Scientist: The target is a DUF1697 domain-containing protein from Reichenbachiella, with this sequence: MKKYVALLRGINVSGQKKIKMAELKAALEAAGLQAVQTYIQSGNVVFESEQSAAACSTCIEQVIREQWAYEVPTLVVEQERLPGIISDNPYVERGEETRKLYFCFLYEQPSSDRIQVLADADLKGDEYVLRGDVLYLCYHQGAGKTKMDNKFVESKLQVSATSRNWNTTCKLSEM

The starting minibinder is: SQEGLLRRLERIIDDVEGSLTPEEAKDPRRRVREMRRRGYYPKEELQDVVEDVMGYVAEEDRGDLRELLRAIARQ

Here is the predicted structure of the unmutated complex.
Amino acid sequence: MKKYVALLRGINVSGQKKIKMAELKAALEAAGLQAVQTYIQSGNVVFESEQSAAACSTCIEQVIREQWAYEVPTLVVEQERLPGIISDNPYVERGEETRKLYFCFLYEQPSSDRIQVLADADLKGDEYVLRGDVLYLCYHQGAGKTKMDNKFVESKLQVSATSRNWNTTCKLSEM
Amino acid sequence: SQEGLLRRLERIIDDVEGSLTPEEAKDPRRRVREMRRRGYYPKEELQDVVEDVMGYVAEEDRGDLRELLRAIARQ
């Protein structure tokens, strides 16, 4: 039995892909996920399962398709990875305010040529560090003004990605 | 006034921006801009934006948003 975090991409934004968290919890429990907890409306789920992360991701995506007819890319990671990801944040070491800090979780490792494409982009003063499959983001301009939104990162790196802020990532590590 | 309520919403969005993804931060700002462009801010549309923002933040950060909902309801 492993404890997982599922990050749903792009629900409950712009009146699109509306999913009530209580209904999502019930649907995932009915599908066999154990000890399901949700956190805020952004599509953060903590649960337990004997299955692999990939199998859990497929299961969650299928449940959402069947019950809501939405396509919602879903990343599943082991919860135990999060404390190390949080402590490795280079911008905390540099003393940046945590309200500027985000974790962009990549669904797979980008190729070196795509990494260079991102490195060459004009980020208008916002910063990142790539460590493994996590892009650590520092939004000096703020999340509402940044050029480095999820679609931009995916376009440059040619991999799927889902981002969460510092406070949410910390909360998910402790649930 | 509705314009005053919109300015309060914008200030609150700025205050909680670190709790929002870029997508969650940009959407309510866009909806406020669209309402301003039209010059028409129906109560229900304002409430919907406030409720979406409130759903993105932790319970302890929702106080100002609840107060704003109450102010909108009194319009």

All structures and binding effects here are computed predictions, not experimental measurements.

The first design puts leucine in place of Ala58, a binder loop residue that grazes the target's Tyr39 and Ile40. How does that affect the bound state?

Colleague: It is predicted to be destabilised, so the starting design remains our baseline. The leucine rests against Tyr39, but the binder's Glu23 loses its hydrogen bond to the backbone of target Asn150. Fitting the larger side chain may shift the binder elsewhere.

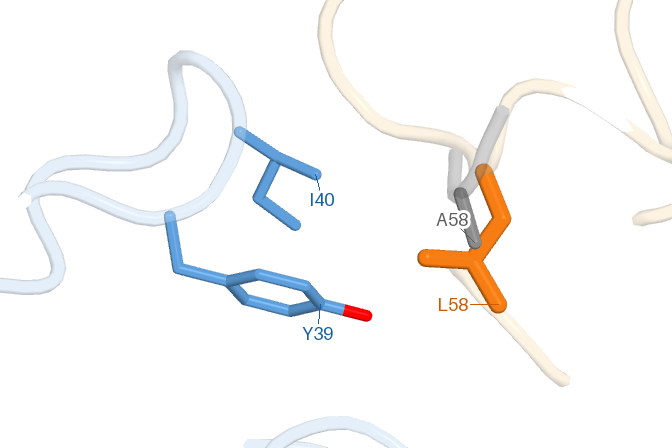
Leucine in place of Ala58 near target Tyr39 and Ile40, with the old side chain gray, the new one orange and target residues blue. Each close-up shows one of several predicted models, with close polar atoms joined by dashes; the text counts only contacts that most of the models share.

Scientist: Next is phenylalanine in place of Glu17, in the binder's first helix. The glutamate lies against target Gly142 and Ala143 and hydrogen-bonds to the Gly144 backbone, while its own backbone bonds to target Tyr102. Does this outperform the baseline?

Colleague: No, it is predicted to underperform. The Tyr102 bond survives and the ring meets Gly144, but it cannot replace the glutamate's hydrogen bond. The binder's Ala25 and Lys26 also lose contacts with that target loop, which seems to prefer a polar partner for its backbone.

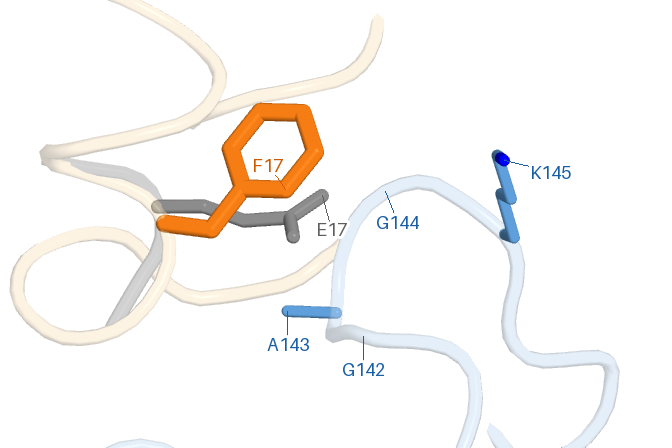
Phenylalanine in place of Glu17, beside target Gly142, Ala143, Gly144 and Lys145.

Scientist: In the binder's second helix, Glu24 hydrogen-bonds to target Ser42. Can a design with leucine in place of Glu24 out-bind the baseline?

Colleague: No, the prediction is a tie, and the change is not kept. Leucine gives up the hydrogen bond and settles against target Val13. That hydrophobic contact plausibly makes up for the loss.

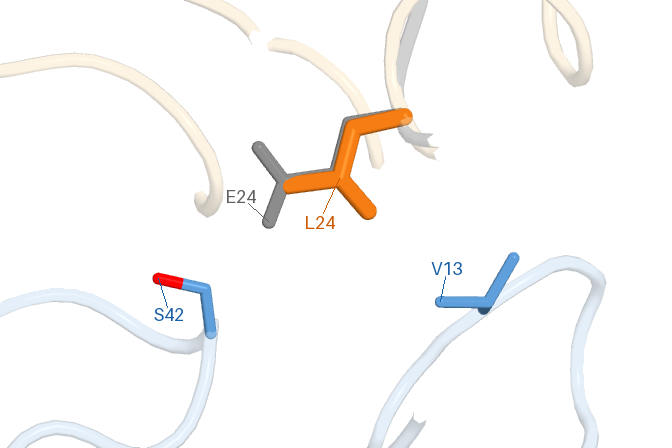
Leucine in place of Glu24, with target Val13 and Ser42.

Scientist: Pro22, in the same helix, nestles among the target's Tyr102, Tyr139, Ala143, Thr146 and Asp149. Is glycine in place of Pro22 an improvement or a regression?

Colleague: A large predicted regression, with no reliable bound arrangement to inspect. Glycine removes the ring and frees the backbone, so it probably costs both packing and rigidity.

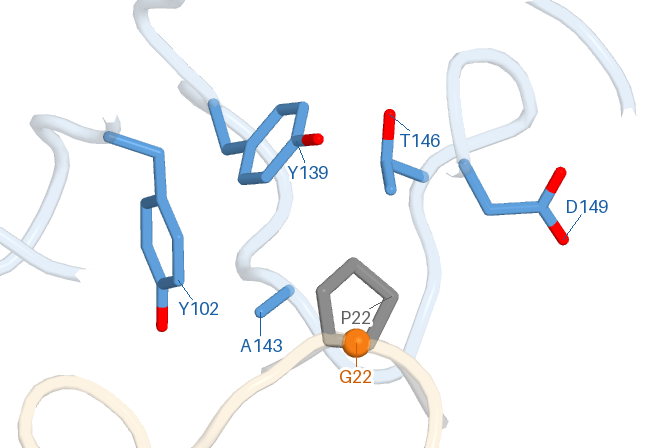
Glycine in place of Pro22, among target Tyr102, Tyr139, Ala143, Thr146 and Asp149.

Scientist: At that same site, does phenylalanine in place of Pro22 make a better or a worse binder?

Colleague: A worse one, by prediction. It retains proline's partners and also reaches target Leu137, Asn150 and Ser163, yet binder Glu23 loses its bond to the Asn150 backbone. Proline's compact, rigid shape may matter more than additional contact.

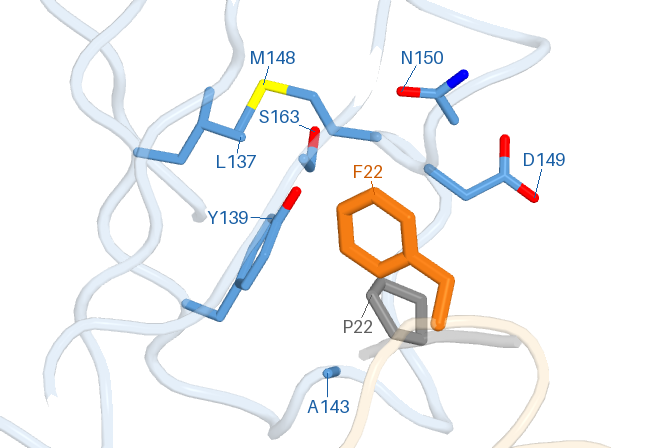
Phenylalanine in place of Pro22, with target residues including Leu137, Tyr139, Asn150 and Ser163.

Scientist: Return to the glutamate that holds the target loop from Gly142 to Gly144. Does arginine in place of Glu17 help or hurt?

Colleague: It hurts predicted binding. Arginine only brushes target Arg99 and Asn167, and the position's loop contacts and Tyr102 bond are gone. As with phenylalanine, binder Ala25 and Lys26 lose loop contacts too, suggesting that glutamate helps seat this whole stretch.

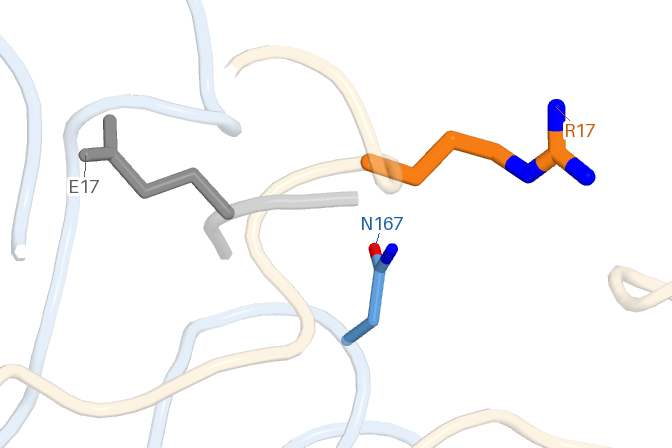
Arginine in place of Glu17 near target Asn167, with the old binder laid onto the new pose.

Scientist: Gly55, in the binder's third helix, forms a backbone-to-backbone hydrogen bond with target Gln41. What does tryptophan in place of Gly55 do to the bound state?

Colleague: It is predicted to be greatly destabilised, and the binder cannot be placed with confidence. The two backbones approach closely here, probably leaving no room for so bulky a side chain.

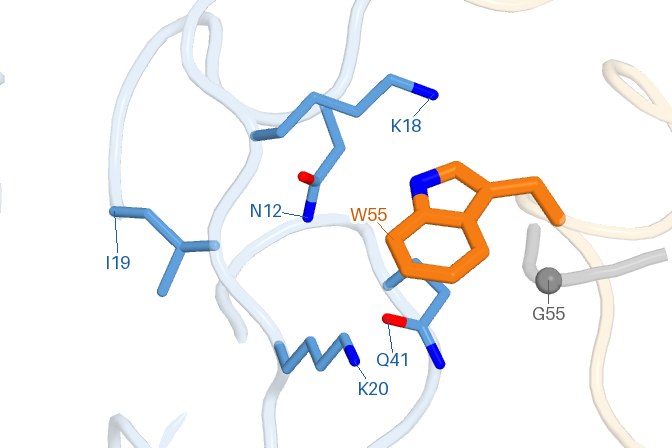
Tryptophan in place of Gly55, with target Asn12, Lys18, Ile19, Lys20 and Gln41.

Scientist: Leu65, in the binder's fourth helix, has no lasting contact with the target. Does glutamine in place of Leu65 outperform the baseline?

Colleague: No, they are expected to perform alike, so leucine stays. Glutamine does not engage the target either. Some contacts come and go elsewhere, but the position seems to tolerate a neutral polar residue.

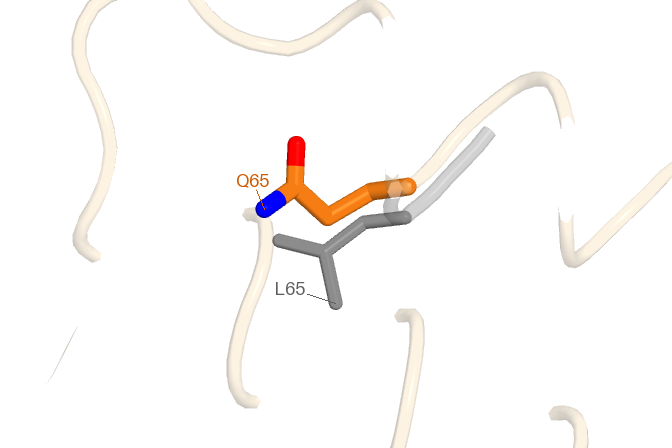
Glutamine in place of Leu65, with no target residue close enough to be drawn.

Scientist: Ser19, in the binder's first helix, bonds through its backbone to target Asn165. Can aspartate in place of Ser19 beat the baseline?

Colleague: Yes, it is predicted to bind better, and this design becomes the baseline. The backbone bond remains, and aspartate adds a hydrogen bond to target Asn167. A carboxylate is a good acceptor for an asparagine amide, which may outweigh the losses elsewhere: binder Ala25 leaves target Ala143, and binder Asp27 stops hydrogen-bonding to target Ser14.

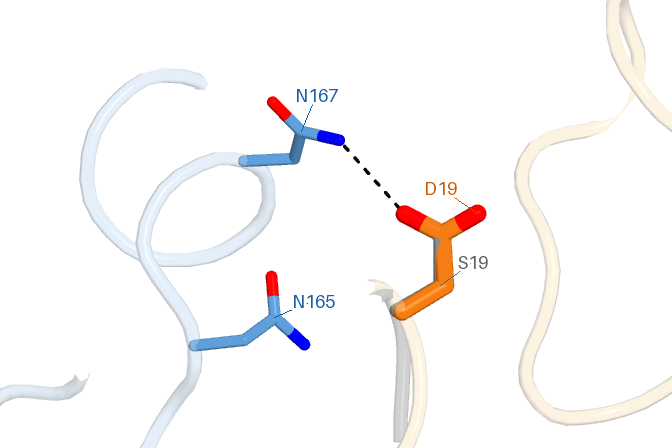
Aspartate in place of Ser19, with target Asn165 and Asn167.

Scientist: With Asp19 carried forward, take alanine in place of Gly18, its neighbour, which lightly touches target Arg99, Tyr102 and Asn165. Is that an improvement or a regression?

Colleague: Neither; computed binding is on par, and glycine stays. Alanine leans on Arg99 and its backbone bonds to Asn165. There appears to be room for a methyl group, though the added contacts bring no evident benefit.

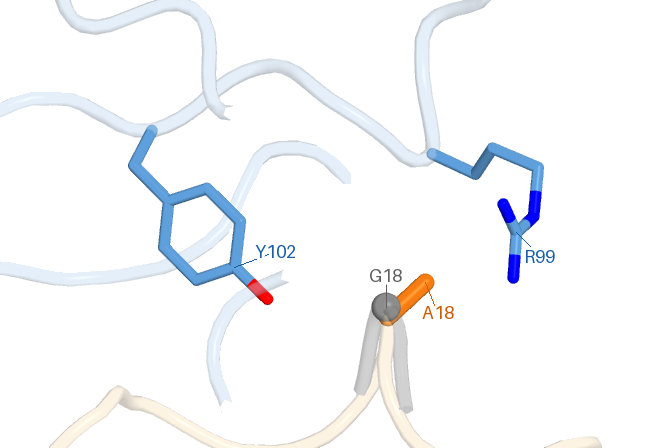
Alanine in place of Gly18, with target Arg99 and Tyr102.

Scientist: Does serine in place of Glu24, the binder's hydrogen-bond partner for target Ser42, give a better or a worse binder?

Colleague: A far worse one in the predictions. Serine makes no consistent target contact, although binder Tyr56 now lies against Ser42. Since leucine is tolerated in the starting design, the likely problem is reach: serine seems too short either to bond to Ser42 or to cover target Val13.

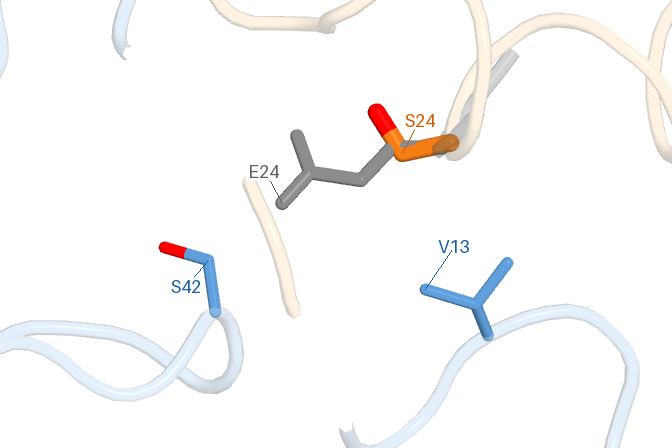
Serine in place of Glu24, with target Val13 and Ser42.

Scientist: In this baseline, binder Pro22 sits against target Tyr139, Ala143, Thr146 and Asp149. Say whether aspartate in place of Pro22 helps or hurts.

Colleague: It hurts predicted binding severely, and no dependable pose emerges. Like the other replacements, it gives up proline's shape, and it probably also pushes a negative charge into a snug site beside the target's own Asp149.

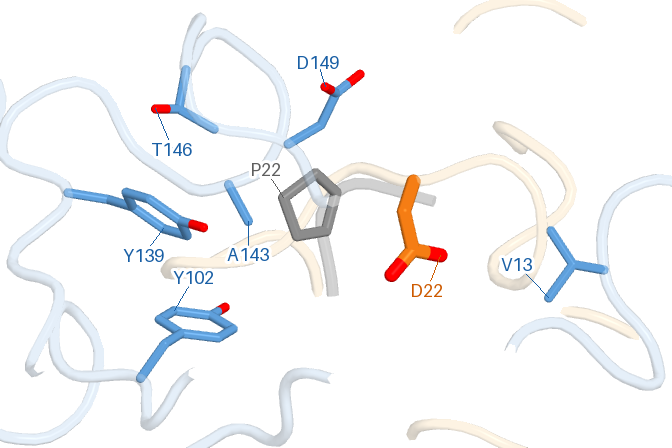
Aspartate in place of Pro22, laid onto the earlier design's pose, with target residues including Tyr139, Ala143, Thr146 and Asp149.

Scientist: Aspartate in place of Glu24 keeps the charge of the binder residue that bonds to target Ser42. How would you characterise its impact on the bound state?

Colleague: The modelled bound state is strongly destabilised, with no trustworthy placement of the binder. Aspartate is one methylene shorter, which again suggests that reach matters more than charge here.

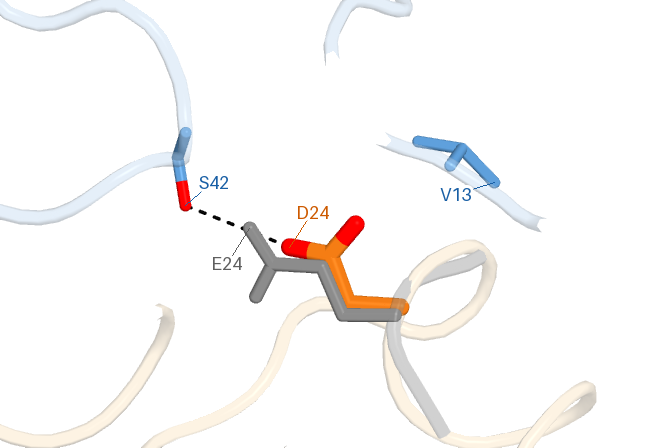
Aspartate in place of Glu24, with target Val13 and Ser42.

Scientist: Arg29, in the binder's second helix, just skims target Gly144. Does asparagine in place of Arg29 outperform the baseline?

Colleague: Yes, it is predicted to, and Asn29 joins Asp19 in the new baseline. Asparagine also just skims Gly144, so the contacts do not explain the gain. Removing a positive charge near target Lys145 might help, but that is conjecture.

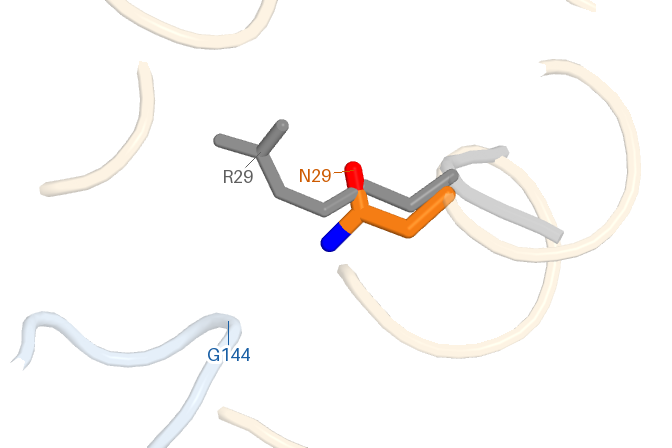
Asparagine in place of Arg29, near target Gly144.

Scientist: Val57, in a binder loop, makes glancing contact with target Ile40. Can a design with threonine in place of Val57 out-bind this baseline?

Colleague: No, its predicted binding falls short. Threonine touches Ile40 just as lightly, but the backbone of binder Asp52 loses a hydrogen bond to target Gln41. Swapping a methyl for a hydroxyl may disturb how the loop and the adjoining helix sit.

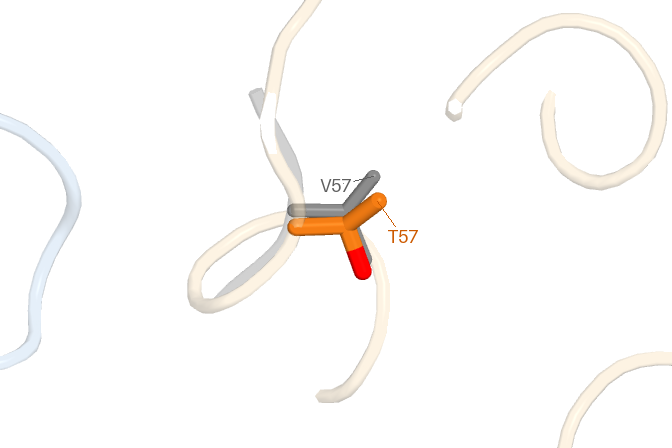
Threonine in place of Val57, with no target residue close enough to be drawn.

Scientist: Leu68, in the binder's fourth helix, has no persistent target partner. Is glutamate in place of Leu68 an improvement or a regression?

Colleague: A large predicted regression. Glutamate finds no partner either, though contacts appear elsewhere: binder Ala58 and Asp61 engage target Tyr39, and binder Glu60 forms a salt bridge with target Lys171. Those gains do not explain the result. Leucine may support the binder's own core, where a charge would be costly.

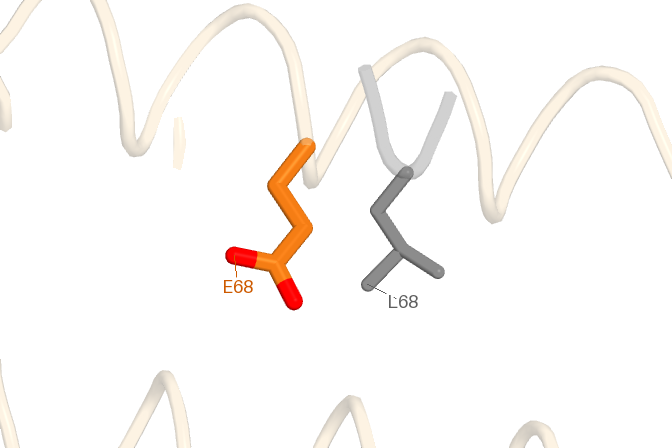
Glutamate in place of Leu68, with the old binder laid onto the new pose and no target residue close enough to be drawn.

Scientist: Which design is best overall?

Colleague: The one with aspartate in place of Ser19 and asparagine in place of Arg29. It is predicted to bind far better than the starting design, and its interface is modelled with confidence. Its sequence is: SQEGLLRRLERIIDDVEGDLTPEEAKDPNRRVREMRRRGYYPKEELQDVVEDVMGYVAEEDRGDLRELLRAIARQ

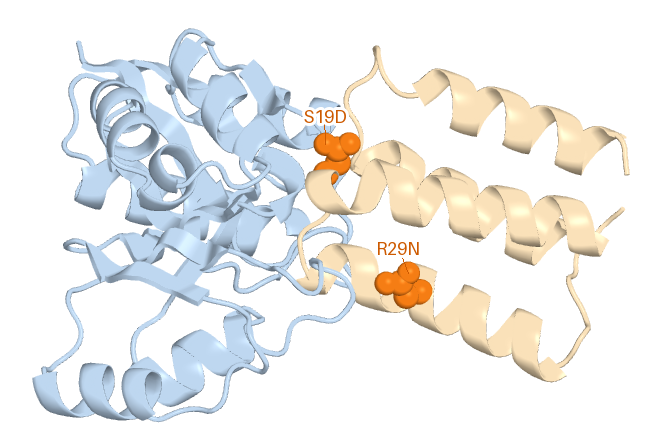
The whole final complex, with the target pale blue, the binder pale orange and the changed side chains, Asp19 and Asn29, as orange spheres.

Scientist: What does this target want from a binder?

Colleague: The predictions favor an interface carried mainly by binder positions 17 to 24. That means glutamate at 17 for the target's Gly142 to Gly144 loop, aspartate at 19 to bond with target Asn167, and compact proline at 22 against target Tyr139 and its neighbours. Position 24 appears to need reach, from glutamate to target Ser42 or from leucine to target Val13. Asparagine is preferred over arginine at 29, for uncertain reasons.

The binder's backbone also contributes, bonding to target Tyr102 and Asn165 in that first patch, and from Asp52 and Gly55 to target Gln41 in a second. The predictions argue against great bulk at 55, threonine at 57 and leucine at 58. They also disfavor aromatic or positive replacements at 17, losing the proline at 22, shortening the side chain at 24, and placing a negative charge at 68, even though that position does not steadily touch the target.